Biochemist: The target is a UPF0033 domain-containing protein from Vulcanisaeta, and the site is a helical surface with neighboring loops. The binder is an antibody Fv, numbered sequentially along each chain.

Target sequence: MRVGELTVDLRGIGCPYGSTLAIQNFRDAPVGSVITFILDDEECYLTLKRLFPLLGQRVIKTEEQNKVYKLSVLKVRFF

Starting design: VH: QVQLVQSGAEVKKPGASVKVSCKASGYIFAMRLMHWVRQAPGQGLEWMGYIYALVDKTKYNEKFRGKATMTSDTSASTAYMELSSLRSDDTAVYYCARGYKGKYYFAYWGQGTTVTVSS VL: DIVMTQSPSTLSASVGDRVTITCKASQDISNDVAWYQQKPGKAPKLLISDASTLESGVPSRFSGSGSGTEFTLTISSLQPDDFATYFCQQYYSKPYTFGQGTKLEIK

Here is the predicted structure of the unmutated complex.
């Protein structure tokens, strides 16, 4: 996949399945891509927001509005 | 079989602090938000905030920021809520509460802890 | 903050009556409303979620309806066990807020 921006809509999907999908889509993206996850499960959002930095990646933007959570992650290293 | 068991009633003087505990059983404590809800005598319910122990994240209703401090001990499956600089209007019943996965209404409640602040 | 206004504050009724308690939100909150029953000295008990979904184990005489800004809790035929205080709660946005309560008393 070319470097770019990808949006992954995980609304209606909770964790742990939502986090599995998030990781799969992130792994498949090339280094330098920005992947934005859209969630409606606050526990899943908080977990992913913590997880990506632990994997050495950079959270560059978060949005929290009316039970919709957006998490934008820059892929800075192979995963 | 989810159970939330809170610490006993407390009587305090103004200016003191109090720490209420909520011991959880029947589920993996760290995997769910634990909420705190206040009910002053003869009054309605007020959401105070939550703690998410898995990632050590708290969220406060702004009304209680600086008054309440929420912590947890995952090894004991216990949430704590500390109230500082107590005043008479902090007199209330304090509940811990938990929703179903991904839900922000409360199916499970502790029995409540009465905190009385009197001079 | 979203204000939830319940009416009436106190309701007197007899066993067998049909009663309706109303909750009005200060803004559109979709169907993000729960209803609770509370008896003296006890924690609240969840009755209804998502405006109309009956909680498991709650008698079918309880029902909820509404969307947007106005919501109702209905008890179709009051039983002695139903005399309590009832609260609505919105969970559309933080801080989550409750109505001030409706005390249902025996006439």
């Amino acid at each position: 996949m070319r470097v770019g921006e990808l949006t992954v809509d995980l609304r209606g999907i909770g964790c742990p399945y939502g986090s599995t999908l998030a990781i799969q889509n992130f792994r498949d993206a090339p280094v330098g891509s920005v992947i934005t996850f859209i969630l409606d499960d606050e526990e899943c959002y908080l977990t992913l927001k913590r997880l990506f930095p632990l994997l050495g990646q950079r959270v560059i933007k978060t949005e929290e509005q009316n039970k919709v959570y957006k998490l934008s992650v820059l892929k800075v290293r192979f995963f | 079989q989810v159970q939330l068991v809170q610490s006993g009633a407390e009587v305090k003087k103004p200016g003191a602090s109090v720490k209420v505990s909520c011991k959880a059983s029947g589920y993996i404590f760290a995997m769910r938000l634990m909420h705190w809800v206040r009910q002053a005598p003869g009054q309605g319910l007020e959401w105070m905030g939550y703690i998410y122990a898995l990632v050590d994240k708290t969220k406060y209703n702004e009304k209680f920021r600086g008054k309440a401090t929420m912590t947890s001990d995952t090894s004991a499956s216990t949430a704590y809520m500390e109230l500082s600089s107590l005043r008479s209007d902090d007199t209330a019943v304090y509940y811990c509460a938990r929703g179903y996965k991904g839900k922000y209404y409360f199916a499970y409640w502790g029995q409540g802890t009465t905190v009385t602040v009197s001079s | 903050d979203i204000v939830m206004t319940q009416s009436p504050s106190t309701l007197s009724a007899s066993v067998g009556d049909r009663v309706t308690i109303t909750c009005k939100a200060s803004q559109d909150i979709s169907n993000d409303v729960a209803w609770y029953q509370q008896k003296p000295g006890k924690a609240p008990k969840l009755l209804i979620s998502d405006a109309s979904t009956l909680e498991s184990g709650v008698p079918s005489r309880f029902s909820g309806s509404g969307s947007g800004t106005e919501f109702t809790l209905t008890i179709s035929s009051l039983q002695p066990d139903d005399f309590a205080t009832y609260f609505c709660q919105q969970y559309y946005s933080k801080p989550y807020t409750f109505g001030q309560g409706t005390k249902l008393e025996i006439k």

Structural biologist: All structures and binding effects here are predicted, not measured. The antibody surrounds target E42 and E43, which form salt bridges with light-chain K94 and heavy-chain R32, respectively. CDR-H2 covers target L46, while the light chain reaches target N66 and K67.

Biochemist: What happens with heavy-chain V to K at position 55 plus light-chain Y to Q at position 91?

Structural biologist: The variant ranks lower than the start. Heavy-chain V55 rests against target L46 and R50, and light-chain Y91 grazes target K67. Lysine near that arginine could be repelled, but the variant has no reliable binding geometry, and either mutation could be responsible.

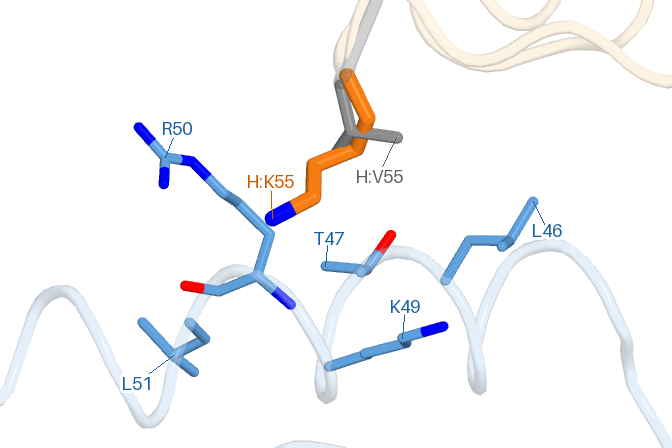
Heavy-chain V to K at position 55, overlaid on the earlier pose, with the old side chain gray, the new one orange and target residues, including L46 and R50, blue. Dashes in these pictures mark polar contacts in a single prediction; the text follows the consensus of the predictions, so the two can differ.

Biochemist: And heavy-chain Y to K at position 52 and Y to N at position 104, with light-chain S to Q at position 93?

Structural biologist: This underperforms the start in silico. Heavy-chain Y52 lies against target E43 and L46 and hydrogen-bonds to T47. Heavy-chain Y104 contacts target E42 and hydrogen-bonds to its backbone, while light-chain S93 only brushes target N66. Losing both rings probably costs packing, though the new contacts are uncertain.

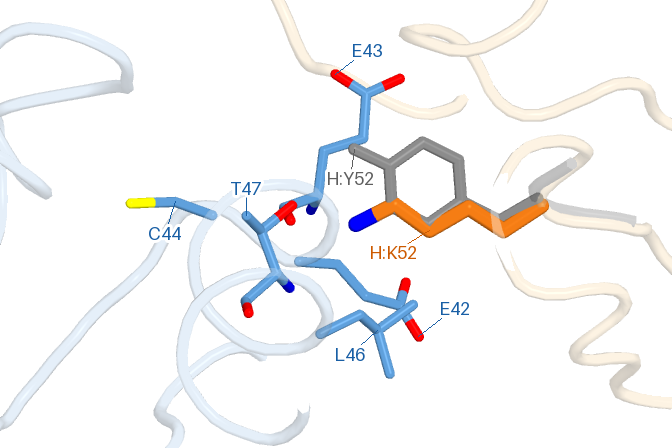
Heavy-chain Y to K at position 52, overlaid on the earlier pose near target E43, L46 and T47.

Biochemist: What about heavy-chain Y to I at position 52, V to Y at position 55 and G to Y at position 102?

Structural biologist: The predicted effect is negative, so the start is kept. Two side chains covering target L46 change shape, and a large ring replaces a glycine that skims target D41 and E43. Crowding is plausible, but there is no dependable pose to confirm it.

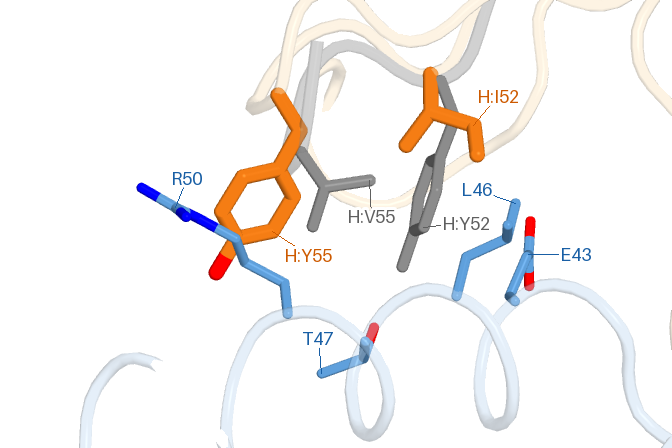
Heavy-chain Y to I at position 52 and V to Y at position 55, overlaid on the earlier pose near target E43, L46 and R50.

Biochemist: How about heavy-chain L to I at position 33 with light-chain Y to L at position 92?

Structural biologist: It ranks higher and becomes the best design so far. Heavy-chain I33 keeps the backbone hydrogen bond and packing with target E43, and also reaches E42. Light-chain L92 meets target N66 as the tyrosine does. Isoleucine's branching may fit the glutamates' carbon stems better, though either mutation could contribute.

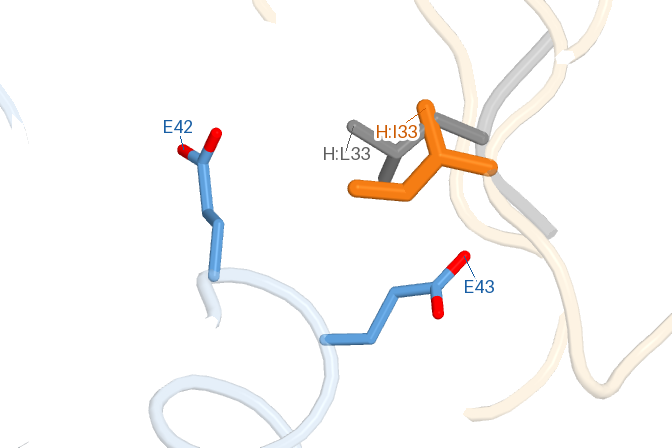
Heavy-chain L to I at position 33, beside target E42 and E43.

Biochemist: On that background, what does light-chain D to E at position 32 do?

Structural biologist: It is predicted to be very harmful. The aspartate in CDR-L1 sits against target K67 and forms a salt bridge with it. Glutamate keeps the charge but adds a carbon, so reach seems to matter, although its placement is unresolved.

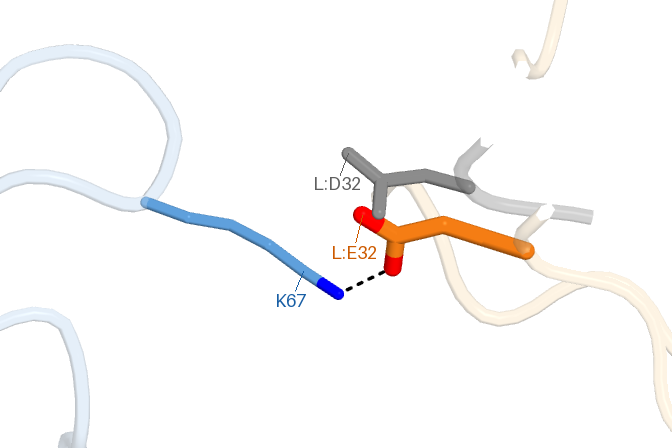
Light-chain D to E at position 32, beside target K67.

Biochemist: And heavy-chain Y to K at position 52 alone?

Structural biologist: That is expected to be a much weaker binder than the best design so far. No trustworthy pose emerges, but a flexible, charged chain presumably cannot replace a flat ring over target E43 and L46, even with an acid nearby.

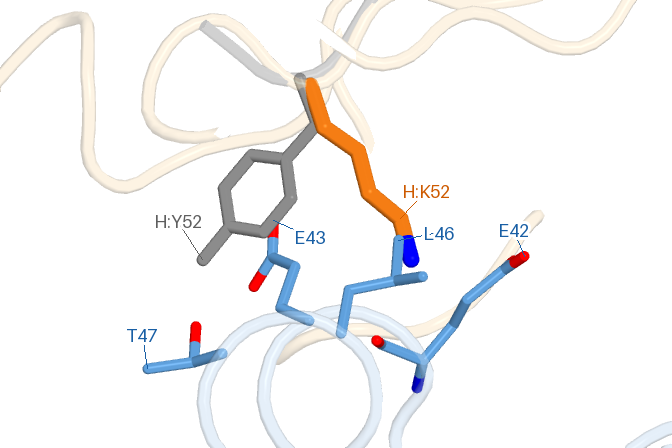
Heavy-chain Y to K at position 52, overlaid on the earlier pose near target E42, E43, L46 and T47.

Biochemist: What about heavy-chain G to A at position 99?

Structural biologist: It ranks far higher and is carried forward. Neither residue holds a steady contact with the target, but others in CDR-H3 gain some. Heavy-chain K101 regains the starting design's hydrogen bond to the target C15 backbone. Heavy-chain Y104 bonds to the target D40 backbone and leans on target K67, which loses its packing with light-chain D32. Alanine may restrict the loop to a favorable shape.

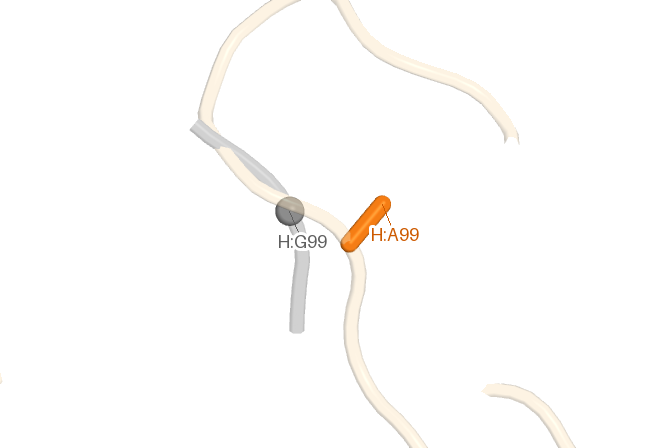
Heavy-chain G to A at position 99, with no target residue close enough to draw.

Biochemist: And heavy-chain I to V at position 33?

Structural biologist: The predicted effect is strongly negative. Valine keeps the contacts with target E43 but, being one carbon smaller, loses E42. The CDR-H3 hydrogen bonds to target C15 and D40 also disappear. Neither valine nor leucine packs against target E42, suggesting that both length and branching matter.

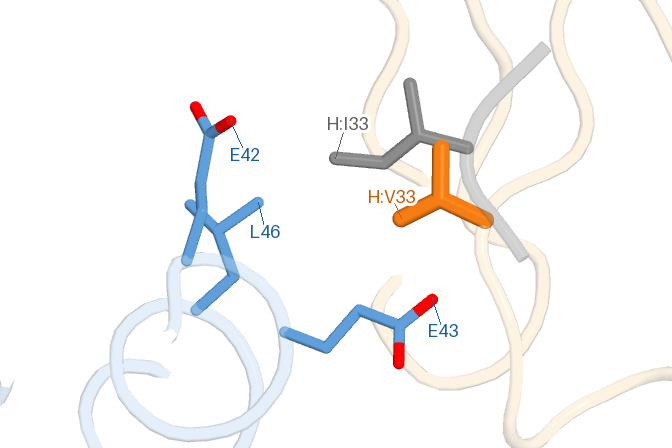
Heavy-chain I to V at position 33, near target E42, E43 and L46.

Biochemist: What of heavy-chain K to R at position 57 with light-chain Y to A at position 96?

Structural biologist: The pair underperforms badly in silico. Heavy-chain K57 lies along target L46, and light-chain Y96 lightly touches target E42. Arginine might fit poorly, or alanine might leave a cavity. Without a credible pose, the cause stays open.

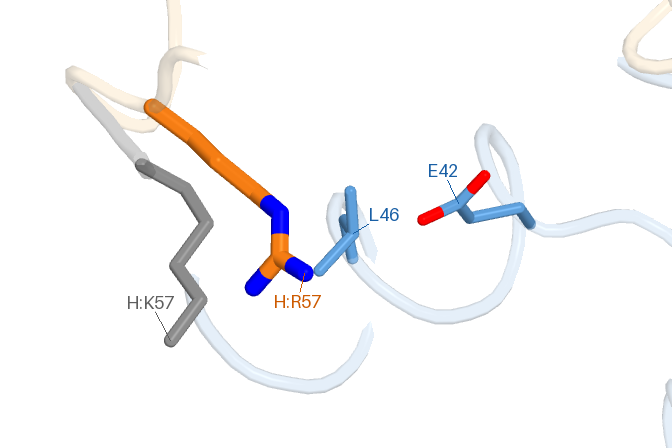
Heavy-chain K to R at position 57, near target E42 and L46.

Biochemist: How does heavy-chain K to S at position 101 fare?

Structural biologist: It is predicted to be harmless, ranking about the same, and lysine stays. Serine gives up the hydrogen bond to the target C15 backbone and only grazes E43, so that bond appears dispensable.

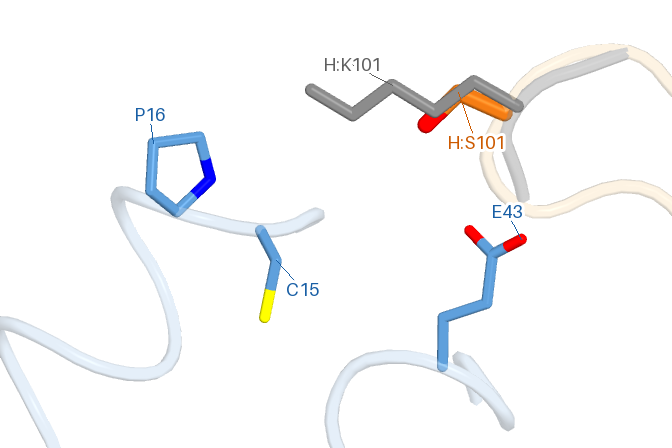
Heavy-chain K to S at position 101, near target C15, P16 and E43.

Biochemist: And heavy-chain V to F at position 55 and K to F at position 101, with light-chain Y to E at position 91?

Structural biologist: This variant ranks far lower. Bulky rings replace the valine against target L46 and R50 and the lysine bonded to target C15, while an acid appears near target K67. The rings may crowd the interface, but their positions cannot be assigned reliably.

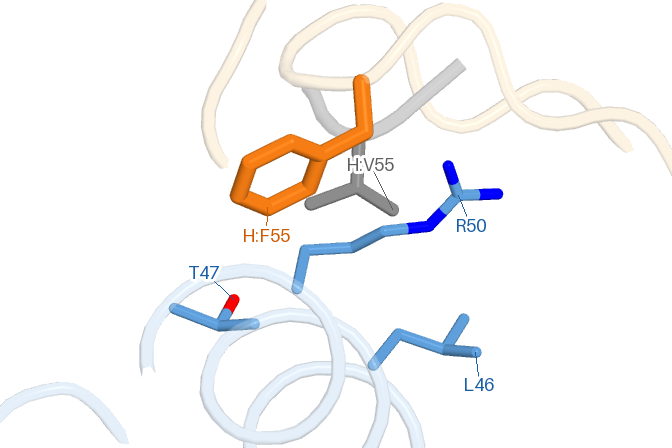
Heavy-chain V to F at position 55, near target L46, T47 and R50.

Biochemist: What about light-chain Y to F at position 91 and L to I at position 92?

Structural biologist: That is expected to be a much weaker binder. Light-chain F91 still brushes target K67, and light-chain I92 still rests on target N66, so the contacts do not explain the drop.

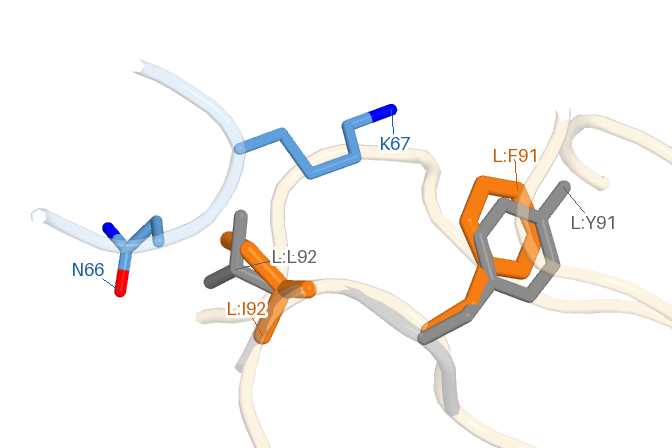
Light-chain Y to F at position 91 and L to I at position 92, beside target N66 and K67.

Biochemist: And heavy-chain M to L at position 34, Y to F at position 52 and K to T at position 57?

Structural biologist: This outperforms the best design so far in silico and replaces it. Heavy-chain F52 loses the hydrogen bond to target T47 but still covers E43 and L46, suggesting that the ring matters more than the hydroxyl. Heavy-chain T57 keeps contact with target L46, and position 34 has no steady target contact before or after. Heavy-chain K59 and light-chain K94 gain salt bridges to target E64, on a strand. These may explain the improvement, but no single mutation can take the credit.

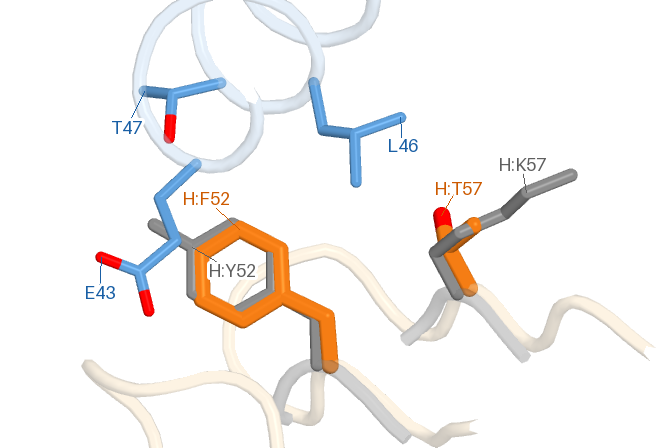
Heavy-chain Y to F at position 52 and K to T at position 57, near target E43, L46 and T47.

Biochemist: From there, what does light-chain L to D at position 92 do?

Structural biologist: It is predicted to be harmful. Leucine's packing against target N66 gives way to glancing contacts with N66 and K67, and light-chain K94 loses its bridge to target E64. A charge near the target's lysine apparently does not make up for the lost nonpolar surface.

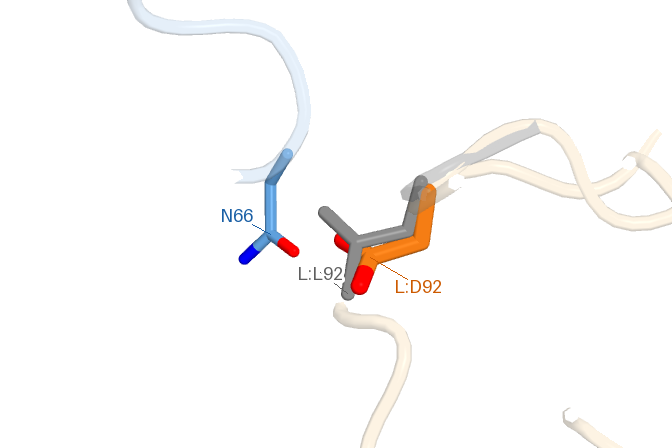
Light-chain L to D at position 92, beside target N66.

Biochemist: And heavy-chain R to T at position 32?

Structural biologist: It ranks far lower. The arginine in CDR-H1 forms a salt bridge with target E43, which short, neutral threonine cannot supply. That loss is the likely cause, although the variant's pose is uncertain.

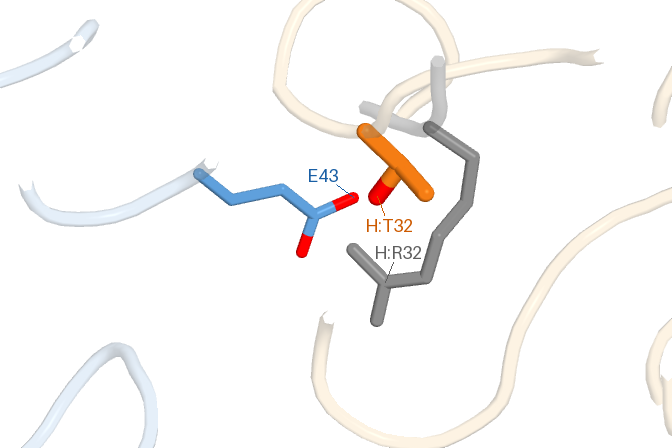
Heavy-chain R to T at position 32, beside target E43.

Biochemist: What about heavy-chain K to F at position 101 alone?

Structural biologist: The predicted effect is strongly negative. Phenylalanine loses the bond to the target C15 backbone and merely skims G14, C15, D41 and E43. Since serine loses the same bond without penalty, the bulky nonpolar ring is the likelier problem.

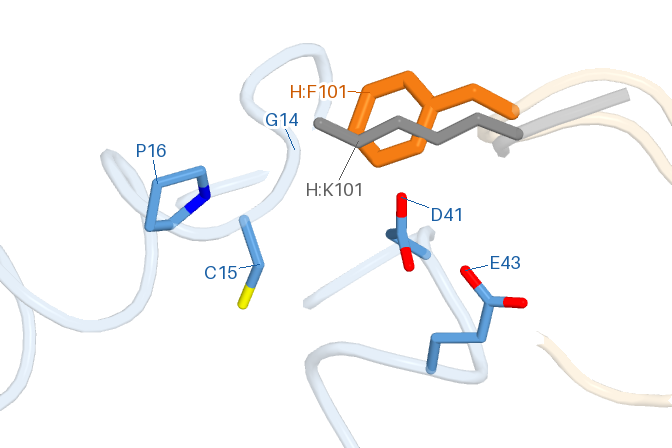
Heavy-chain K to F at position 101, near target G14, C15, D41 and E43.

Biochemist: Which design is best overall?

Structural biologist: The one with heavy-chain I33, L34, F52, T57 and A99, plus light-chain L92. It ranks far higher than the start, and its interface is predicted with confidence.

Its sequence: VH: QVQLVQSGAEVKKPGASVKVSCKASGYIFAMRILHWVRQAPGQGLEWMGYIFALVDTTKYNEKFRGKATMTSDTSASTAYMELSSLRSDDTAVYYCARAYKGKYYFAYWGQGTTVTVSS VL: DIVMTQSPSTLSASVGDRVTITCKASQDISNDVAWYQQKPGKAPKLLISDASTLESGVPSRFSGSGSGTEFTLTISSLQPDDFATYFCQQYLSKPYTFGQGTKLEIK

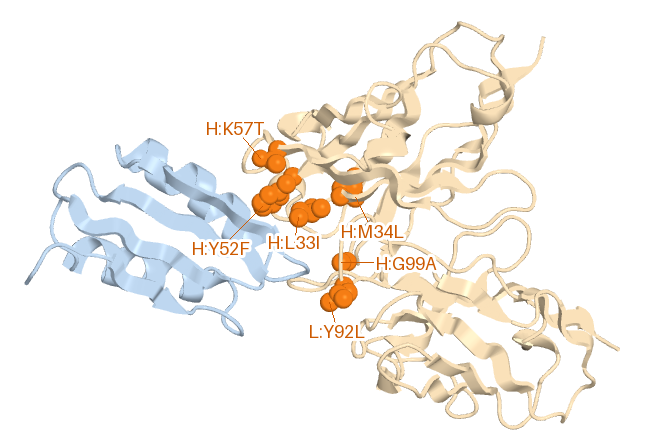
The whole final complex, with the target pale blue, the binder pale orange and side chains that differ from the start as orange spheres.

Biochemist: So what does this target want from a binder?

Structural biologist: The predictions favor well-placed complementary charges: heavy-chain R32 for target E43, and the short light-chain D32 for target K67. Light-chain K94 and heavy-chain K59 add modelled salt bridges, though no variant tests them.

They also favor close packing around target E42, E43 and L46, with isoleucine at heavy-chain position 33 and an aromatic ring at 52, alongside heavy-chain Y50, V55 and Y104. Alanine is preferred to glycine at heavy-chain position 99, probably for loop shape, and leucine at light-chain position 92 suits target N66.

In the heavy chain, they argue against threonine at 32, valine at 33, lysine at 52 and phenylalanine at 101. Larger residues at 55 also rank lower, though they appear only alongside other mutations. In the light chain, they disfavor glutamate at 32 and aspartate at 92. Even mutations that preserve charge or hydrophobicity can carry a large predicted cost, so shape deserves as much attention as chemistry.